# Redesigning an antibody Fv against a 4Fe-4S dicluster protein

The target is a 4Fe-4S dicluster domain-containing protein from a Deltaproteobacteria bacterium.

Target sequence: MIKPIPSLCTGCRICEIICSLTHESFIAPKQSRIRIRSNWPEEEKINLCVACEPKPCIDACPEVALSWDGYLRISESKCTGCFLCKEACPYGGIQTEKSKGFPFFCDTCLGEFQCVKWCPTKAVLKVE

Starting Fv, numbered sequentially along each chain: VH: EVKLVESGGGLVKPGGSLKLSCAASGFIVSERSISWVRQTPEKRLEWVVSIYARGKTYYLDSVKGRFTVSRDNARNILYLQMTSLRSEDTAMYFCARRVRTDPRKGFFTIVWGAGTSVTVSS VL: DVLMTQTPLSLPVSLGDQASISCRSSQTLDRGDGYYMLDWFLQKPGQSPKLLIYKADNRASGVPDRFSGSGSGTDFTLKISRVEAEDLGVYYCFQHYKFPYTFGGGTKLEIK

Predicted complex (target, then binder):
């Protein structure tokens, strides 16, 4: 899982660049599964799925389209695109984008943790 | 091939009870979200209740405590138990379900039944 | 509750005219990134409602391309580029952003 440490975040958004590049094969920050939101003069907000215990996103789904298998998974055939899961997540870990009909979220880059590798201040960490 | 067929409507006096049925085919009622929507004689549409696949329910405030949705999974039927009926509950009652028609393109439709008529009159 | 206001209540047209129907919500319907939880339905006489547009600007399966939806935030529009006889009926907007889900009051599209 990935732990955000907002106090270390400079807002550089390298994590958004590398996340979208890894998943989309091109730089598309709106396709990033981790998102940095400016909150000046307060610390930055780091929005990603943190593998929380209660998983309110799964409970909010009317169609049982979301499941947990070491990371959050979606059944595209069951999803109706209501995005109630996004509203239910207190960590901003469920992302949406106009060109996609489904929510998307961290999948650990299938074990590569690219945002962790590239963060210059270690504001996102791999934890067990 | 998803189909919904409502039944059980009728004439009832204020304070009375009715139980509506929504028979489903082409899917299993316990695996999908289904809603009841009603249309008044003035042609206004009102969402009444939704039940999620896991059984969580959300009701219109004016029917909360009087209406109860339930499922018979063996018969594949969704029920709407209505009690303490009022004249303003007079409507055509529909069940409806959102259906994805193309998983790759994100196309949707909503399948409605034909409705069942409820009249609450002295 | 989210109030949905439709205008006009009645829209007389000649066949082949362009038609435009407005729907305004009392609060934003944006669930993120420009996705608005606003649908449009058509109900023809004696029939159940049929979905035309979902999420403000997406045509439902089988809906002709003369129908288009637009809008953002609280203001939404359904347009019909050339009205045909099969388009006559009552149009409803519907929000499913927040419980209780609510419909607009309807717009009757009818011949002049």
């Amino acid at each position: 899982m990935i732990k955000p440490i907002p106090s270390l975040c400079t807002g550089c958004r390298i994590c958004e660049i590398i996340c979208s590049l890894t998943h989309e094969s091109f730089i598309a920050p709106k396709q990033s599964r981790i998102r940095i939101r400016s909150n000046w003069p307060e610390e930055e907000k780091i929005n990603l799925c943190v593998a929380c215990e209660p998983k309110p996103c799964i409970d909010a789904c009317p169609e049982v389209a979301l499941s947990w298998d070491g990371y959050l998974r979606i059944s595209e055939s069951k999803c109706t695109g209501c995005f109630l899961c996004k509203e239910a997540c207190p960590y901003g870990g469920i992302q949406t984008e106009k060109s996609k009909g489904f929510p998307f979220f961290c999948d650990t880059c299938l074990g590569e943790f690219q945002c962790v590798k590239w963060c210059p201040t270690k504001a996102v960490l791999k934890v067990e | 091939e998803v189909k919904l067929v409502e039944s059980g409507g009728g004439l009832v006096k204020p304070g009375g009870s009715l139980k509506l049925s929504c028979a489903a085919s082409g899917f299993i009622v316990s695996e999908r979200s289904i809603s009841w929507v009603r249309q008044t004689p003035e042609k206004r549409l009102e969402w009444v209740v939704s039940i999620y696949a896991r059984g969580k329910t959300y009701y219109l405030d004016s029917v909360k405590g009087r209406f109860t949705v339930s499922r018979d999974n063996a018969r594949n039927i969704l029920y709407l138990q209505m009690t303490s009926l009022r004249s303003e509950d007079t409507a055509m009652y529909f069940c409806a379900r959102r259906v994805r028609t193309d998983p790759r393109k994100g196309f949707f439709t909503i399948v409605w039944g034909a409705g069942t008529s409820v009249t609450v009159s002295s | 509750d989210v109030l949905m206001t439709q205008t006009p209540l009645s829209l007389p047209v000649s066949l082949g005219d362009q038609a435009s129907i407005s729907c305004r919500s009392s609060q934003t319907l944006d669930r993120g990134d420009g996705y608005y939880m606003l649908d449009w339905f058509l109900q023809k006489p004696g029939q159940s409602p049929k979905l035309l547009i979902y999420k403000a600007d997406n045509r439902a399966s089988g809906v002709p391309d003369r129908f288009s939806g637009s809008g953002s935030g609280t203001d939404f529009t359904l347009k019909i580029s050339r009205v045909e006889a099969e388009d006559l009926g009552v149009y409803y907007c519907f929000q499913h952003y927040k419980f209780p889900y609510t419909f607009g009051g309807g717009t009757k599209l009818e011949i002049k």

All structures and binding changes here come from computational prediction, not from laboratory measurement.

## Round 1

Heavy-chain Y52->Q + F108->I replaces two rings, which rest on target P62 and T80 respectively. Predicted binding is essentially unchanged, so the starting design remains the reference, the best so far. Q52 still lies against P62, while I108 only grazes T80. Neither ring appears essential.

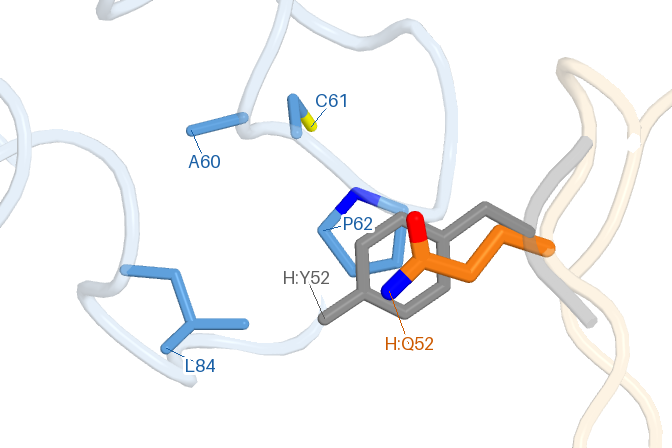
Heavy-chain Y52->Q near target A60, C61, P62 and L84, with the old side chain gray, the new one orange and the target blue. Dashes in these pictures mark polar contacts in a single prediction; the text follows the consensus of the predictions, so the two can differ.

## Round 2

Light-chain G34->W + Y97->F alters residues that just brush target K98 and E87, respectively. The modelled interface holds level, and the reference stays. Neither new ring finds a lasting contact, so the added hydrophobic surface probably goes unused. Light-chain R31 also slips off target F83 and L84, and light-chain Y35 off E97, without evident cost.

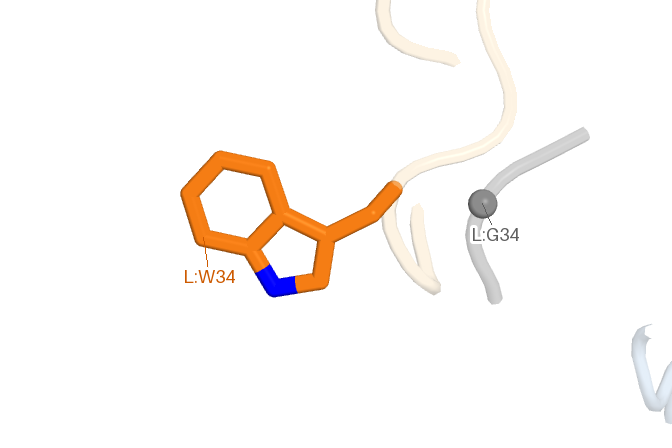
Light-chain G34->W, with no target residue near enough to draw.

## Round 3

Heavy-chain T109->Q changes a CDR-H3 residue with no stable hold on the target. It is expected neither to help nor to hurt, and is not kept. The longer glutamine finds no partner either, which probably explains the indifference.

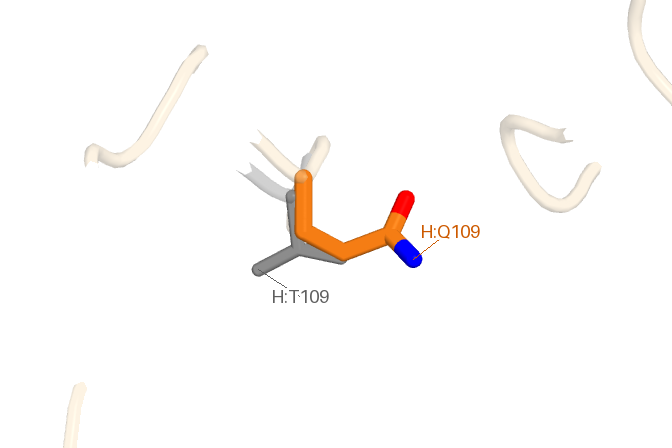
Heavy-chain T109->Q, with no target residue within drawing range.

## Round 4

In heavy-chain R32->D + Y52->V, the original arginine lies against target K78 and the tyrosine against P62. This design is a far poorer predicted binder and is dropped. It has no reliable placement on the target, so its contacts cannot be read. Aspartate might be repelled by nearby target E63, or valine might cover the proline poorly; the pair cannot be separated.

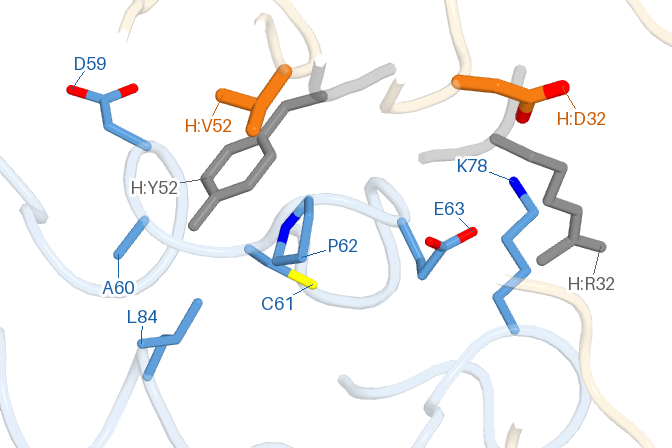
Heavy-chain Y52->V + R32->D, with target residues including P62, E63 and K78.

## Round 5

Next comes heavy-chain R54->W + F108->Q + light-chain R31->Q. Heavy-chain R54 pairs with target D59, hydrogen-bonds to the I58 backbone and touches I58 and V64, while F108 sits on T80. Light-chain R31 bonds to the target C82 backbone, lies across F83 and L84, and pairs with E87.

By the model, the variant is much less likely to bind, and the reference stands. No dependable pose emerges. Losing salt bridges on both chains is a plausible cause, though no single replacement can be blamed.

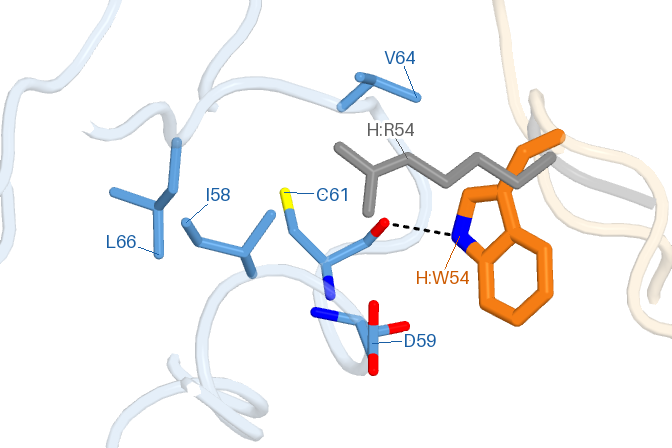
Heavy-chain R54->W beside target I58, D59 and V64.

## Round 6

Heavy-chain Y52->L + R98->Y changes the ring on target P62 and an arginine that leans on T80 and hydrogen-bonds to its backbone. The modelled interface deteriorates sharply, and both are discarded. The docking is too uncertain to interpret. Tyrosine may fit poorly where the flexible arginine reached T80, but the leucine could also contribute.

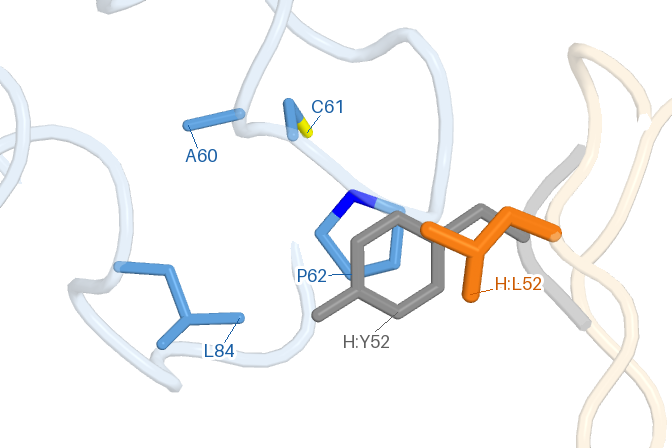
Heavy-chain Y52->L near target A60, C61, P62 and L84.

## Round 7

Light-chain Y35->F removes a hydroxyl in CDR-L1. The tyrosine nestles among target F83, T96, E97 and K98, hydrogen-bonding to the backbone at E97, K98 and K100. The result is a better predicted binder and becomes the reference.

F35 keeps the packing and gives up the hydrogen bonds. The ring therefore seems to be what matters. A partly buried hydroxyl must shed water, and its bonds here may not have repaid that cost.

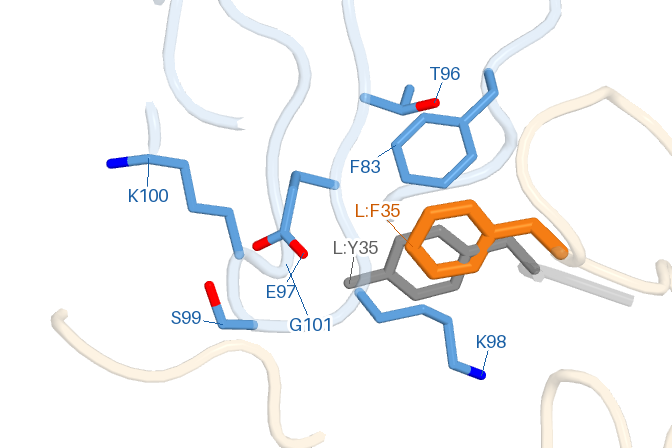
Light-chain Y35->F among target F83, T96, E97, K98 and K100.

## Round 8

This round combines heavy-chain E31->Q + light-chain D33->E + Y97->R. Heavy-chain E31 skims target E63. Light-chain D33 forms salt bridges with target R35 and K86 and a hydrogen bond with T96, while Y97 hardly reaches E87. The modelled interface improves, and all three enter the reference.

Light-chain E33 now pairs with target R37 and K86, R97 gains a salt bridge to E87, and light-chain G32 adds a backbone hydrogen bond to T96. Heavy-chain Q31 stays marginal but removes a negative charge beside target E63. Better charge matching is the likely theme, with the credit undivided.

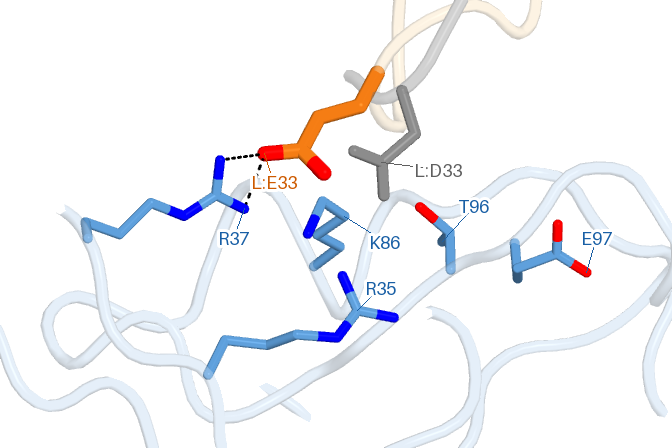
Light-chain D33->E with target R35, R37, K86 and T96.

## Round 9

Heavy-chain S33->G + R98->W involves a serine that touches target P62 and makes a backbone hydrogen bond with E63, and the arginine resting on T80. The pair is expected to hurt badly and is set aside.

G33 makes backbone bonds with P62 and E63, and W98 still meets T80. Elsewhere, heavy-chain R32 gains a salt bridge to target E63, but heavy-chain R54 leaves I58, light-chain G32 loses T96 and light-chain E33 stops packing on K86. The Fv may have shifted, though these contacts hardly explain so large a drop.

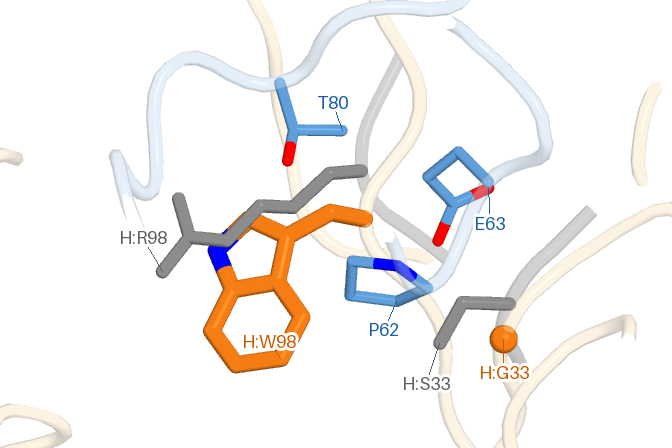
Heavy-chain S33->G + R98->W with target P62, E63 and T80.

## Round 10

Heavy-chain G106->N + light-chain D30->E changes two loop residues, neither in steady contact with the target. The new design is more likely to bind, by the model, and takes over as the reference.

Heavy-chain N106 settles against target G101, while light-chain E30 remains unengaged. Light-chain D57 regains its starting salt bridge to target K98, although heavy-chain R100 loses its bond to the C79 backbone and light-chain E33 its bridge to K86. Extending CDR-H3's footprint may be the benefit, but an indirect effect of E30 is possible.

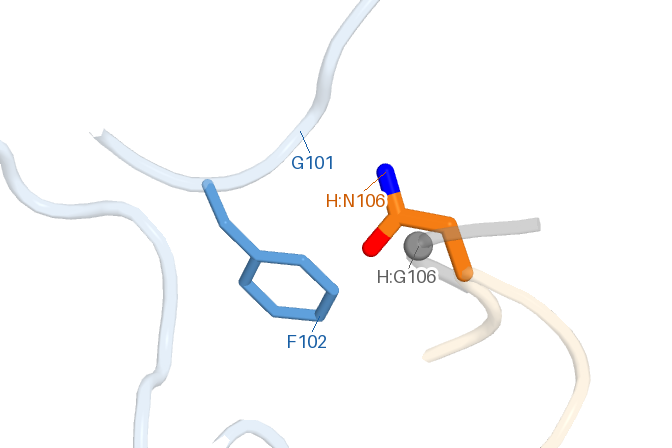
Heavy-chain G106->N next to target G101 and F102.

## Round 11

The replacements are heavy-chain F108->L + light-chain E33->R + F35->L. Heavy-chain F108 lies on target T80. Light-chain E33 now bridges to target R35 and R37, with a backbone bond to T96, and F35 contacts F83, T96, E97 and K98. The variant is a poorer predicted binder, leaving the reference in place.

Heavy-chain L108 keeps T80, but light-chain R33 brings positive charge close to target K30 and R35, and L35 touches only F83 and K98. Repulsion and thinner packing probably outweigh new CDR-H3 contacts with target E76, S77 and C79.

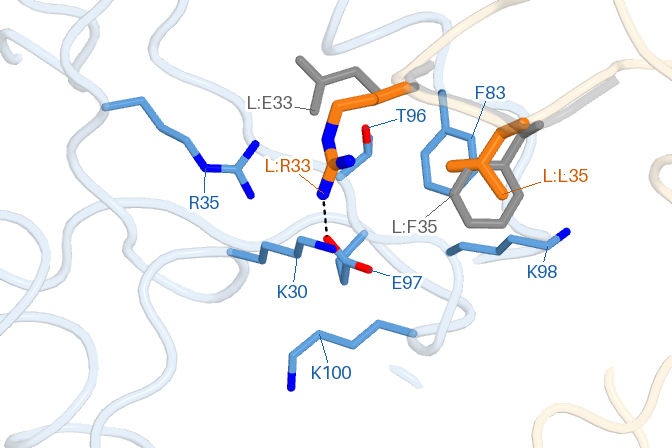
Light-chain E33->R + F35->L with target residues including K30, R35, F83 and K98.

## Round 12

In heavy-chain A53->Q + light-chain R31->V, the alanine sits against target E63 and bonds backbone to backbone with P62. The arginine bonds to the target C82 backbone, spans F83 and L84, and pairs with E87. The modelled interface deteriorates severely, and neither is retained. No trustworthy pose remains. Valine lacks arginine's reach and charge, and glutamine might crowd the close approach to P62.

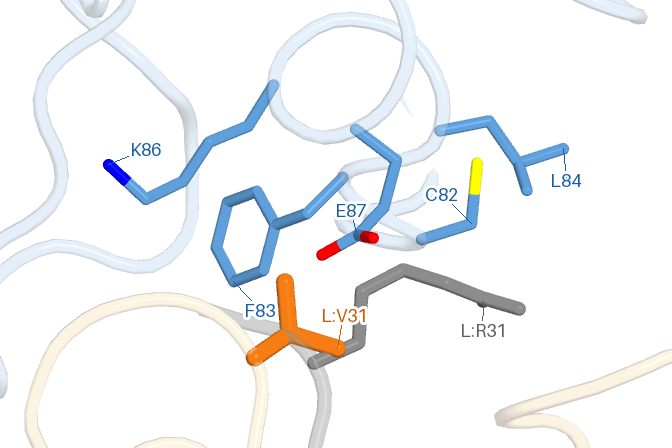
Light-chain R31->V near target C82, F83, L84 and E87.

## Round 13

Heavy-chain Y52->K + R54->H + light-chain G32->D starts from Y52 on target P62, R54 now touching only V64, and G32 glancing off F83, K86 and T96. The combination is expected to hurt greatly and is not adopted.

Heavy-chain K52 and H54 both meet target P62, and light-chain D32 gains a salt bridge to K86 and a hydrogen bond to T96. However, heavy-chain S33 loses its packing on P62 and trades its backbone bond with E63 for a side-chain one. Disturbing that loop's seating may cost more than the new contacts earn.

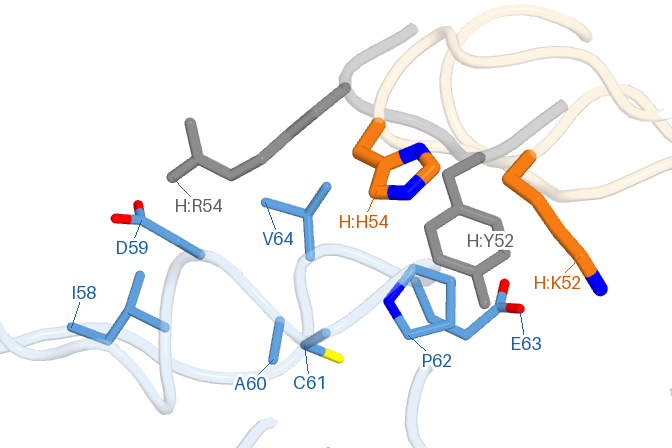
Heavy-chain R54->H + Y52->K near target D59, P62, E63 and V64.

## Round 14

Here the set is heavy-chain Y52->G + R100->K + light-chain R31->N. Heavy-chain Y52 covers target P62, and R100 rests on F102 while bonding to the E76 backbone. Light-chain R31 holds target C82, F83, L84 and E87. Binding becomes far less likely, by the model, so the reference is kept.

The Fv has no convincing position. Glycine leaves nothing to cover P62, lysine lacks arginine's flat hydrogen-bonding head, and asparagine is short and neutral. Any of these could matter.

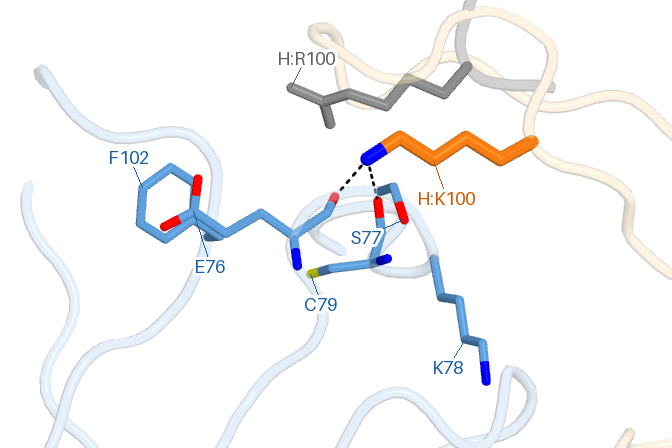
Heavy-chain R100->K near target E76, C79 and F102.

## Round 15

Heavy-chain Y52->W, made alone, enlarges the ring on target P62. The design is neither a better nor a poorer predicted binder, and the tyrosine stays. W52 covers the same proline, and heavy-chain S33 adds a hydrogen bond to target E63. Extra ring area seems to find little more to bury.

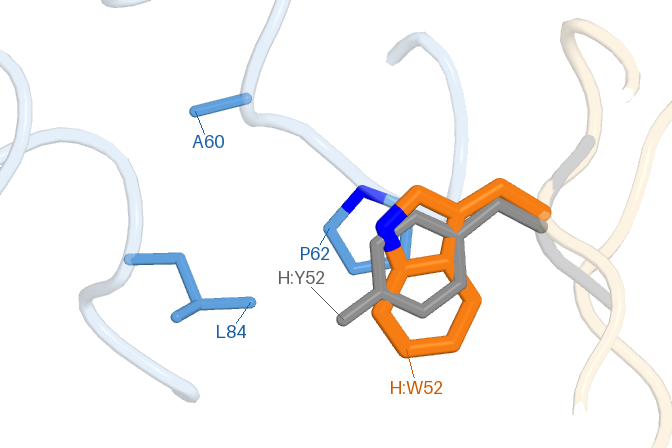
Heavy-chain Y52->W with target A60, P62 and L84.

## Round 16

Heavy-chain R54->Y + N106->R replaces the residues lying on target V64 and G101, respectively. The modelled interface deteriorates, and the reference is unchanged. Y54 contacts target D59 and V64, but R106 only skirts S99, K100 and G101. Losing the fit on G101 and putting positive charge near K100 may be responsible, as may removing the arginine near acidic D59.

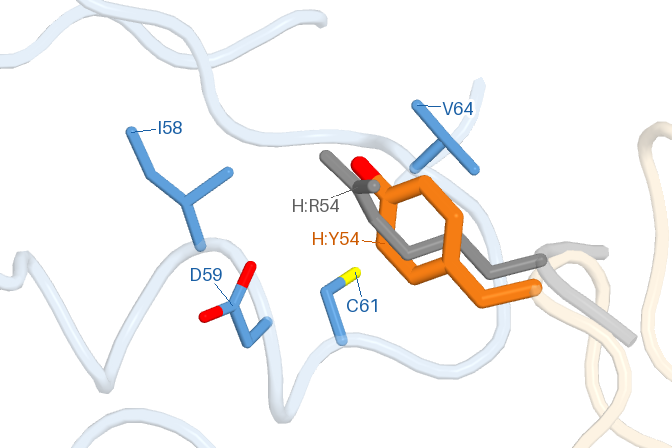
Heavy-chain R54->Y beside target I58, D59 and V64.

## The resulting design

The best design is the reference from round 10, a far better predicted binder than the start, with a confidently modelled interface. It carries heavy-chain E31->Q + G106->N and light-chain D30->E + D33->E + Y35->F + Y97->R.

Final sequence: VH: EVKLVESGGGLVKPGGSLKLSCAASGFIVSQRSISWVRQTPEKRLEWVVSIYARGKTYYLDSVKGRFTVSRDNARNILYLQMTSLRSEDTAMYFCARRVRTDPRKNFFTIVWGAGTSVTVSS VL: DVLMTQTPLSLPVSLGDQASISCRSSQTLERGEGFYMLDWFLQKPGQSPKLLIYKADNRASGVPDRFSGSGSGTDFTLKISRVEAEDLGVYYCFQHRKFPYTFGGGTKLEIK

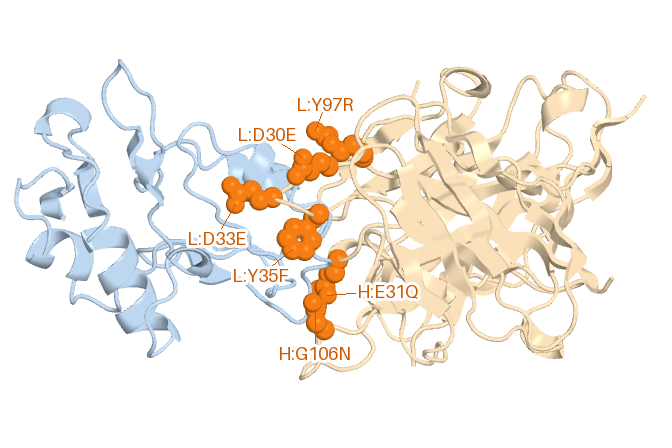
The whole final complex, with the target pale blue, the binder pale orange and changed side chains as orange spheres.

## What this target wants

On the light chain, the predictions favor phenylalanine at 35, packed among target F83 and T96 to K98; this is the only gain traced to a single replacement. They also favor matched charges: light-chain E33 facing target R35 and R37, D57 facing K98, and R31 and R97 facing E87. Every design lacking light-chain R31 loses its modelled pose, though each has other changes too.

On the heavy chain, the favored arrangement keeps S33 and A53 close against target P62 and E63, R54 on V64, R98 on T80, R100 on E76 and F102, and a modest polar asparagine at 106 on G101. Heavy-chain 52 accepts tyrosine, tryptophan or glutamine over target P62, and 108 tolerates isoleucine.

The combinations the predictions disfavor suggest avoiding positive charge at light-chain 33 or heavy-chain 106, leucine at light-chain 35, and rings in place of heavy-chain R54 or R98. Added bulk that never reaches the target, as at light-chain 34 or heavy-chain 109, brings no predicted gain.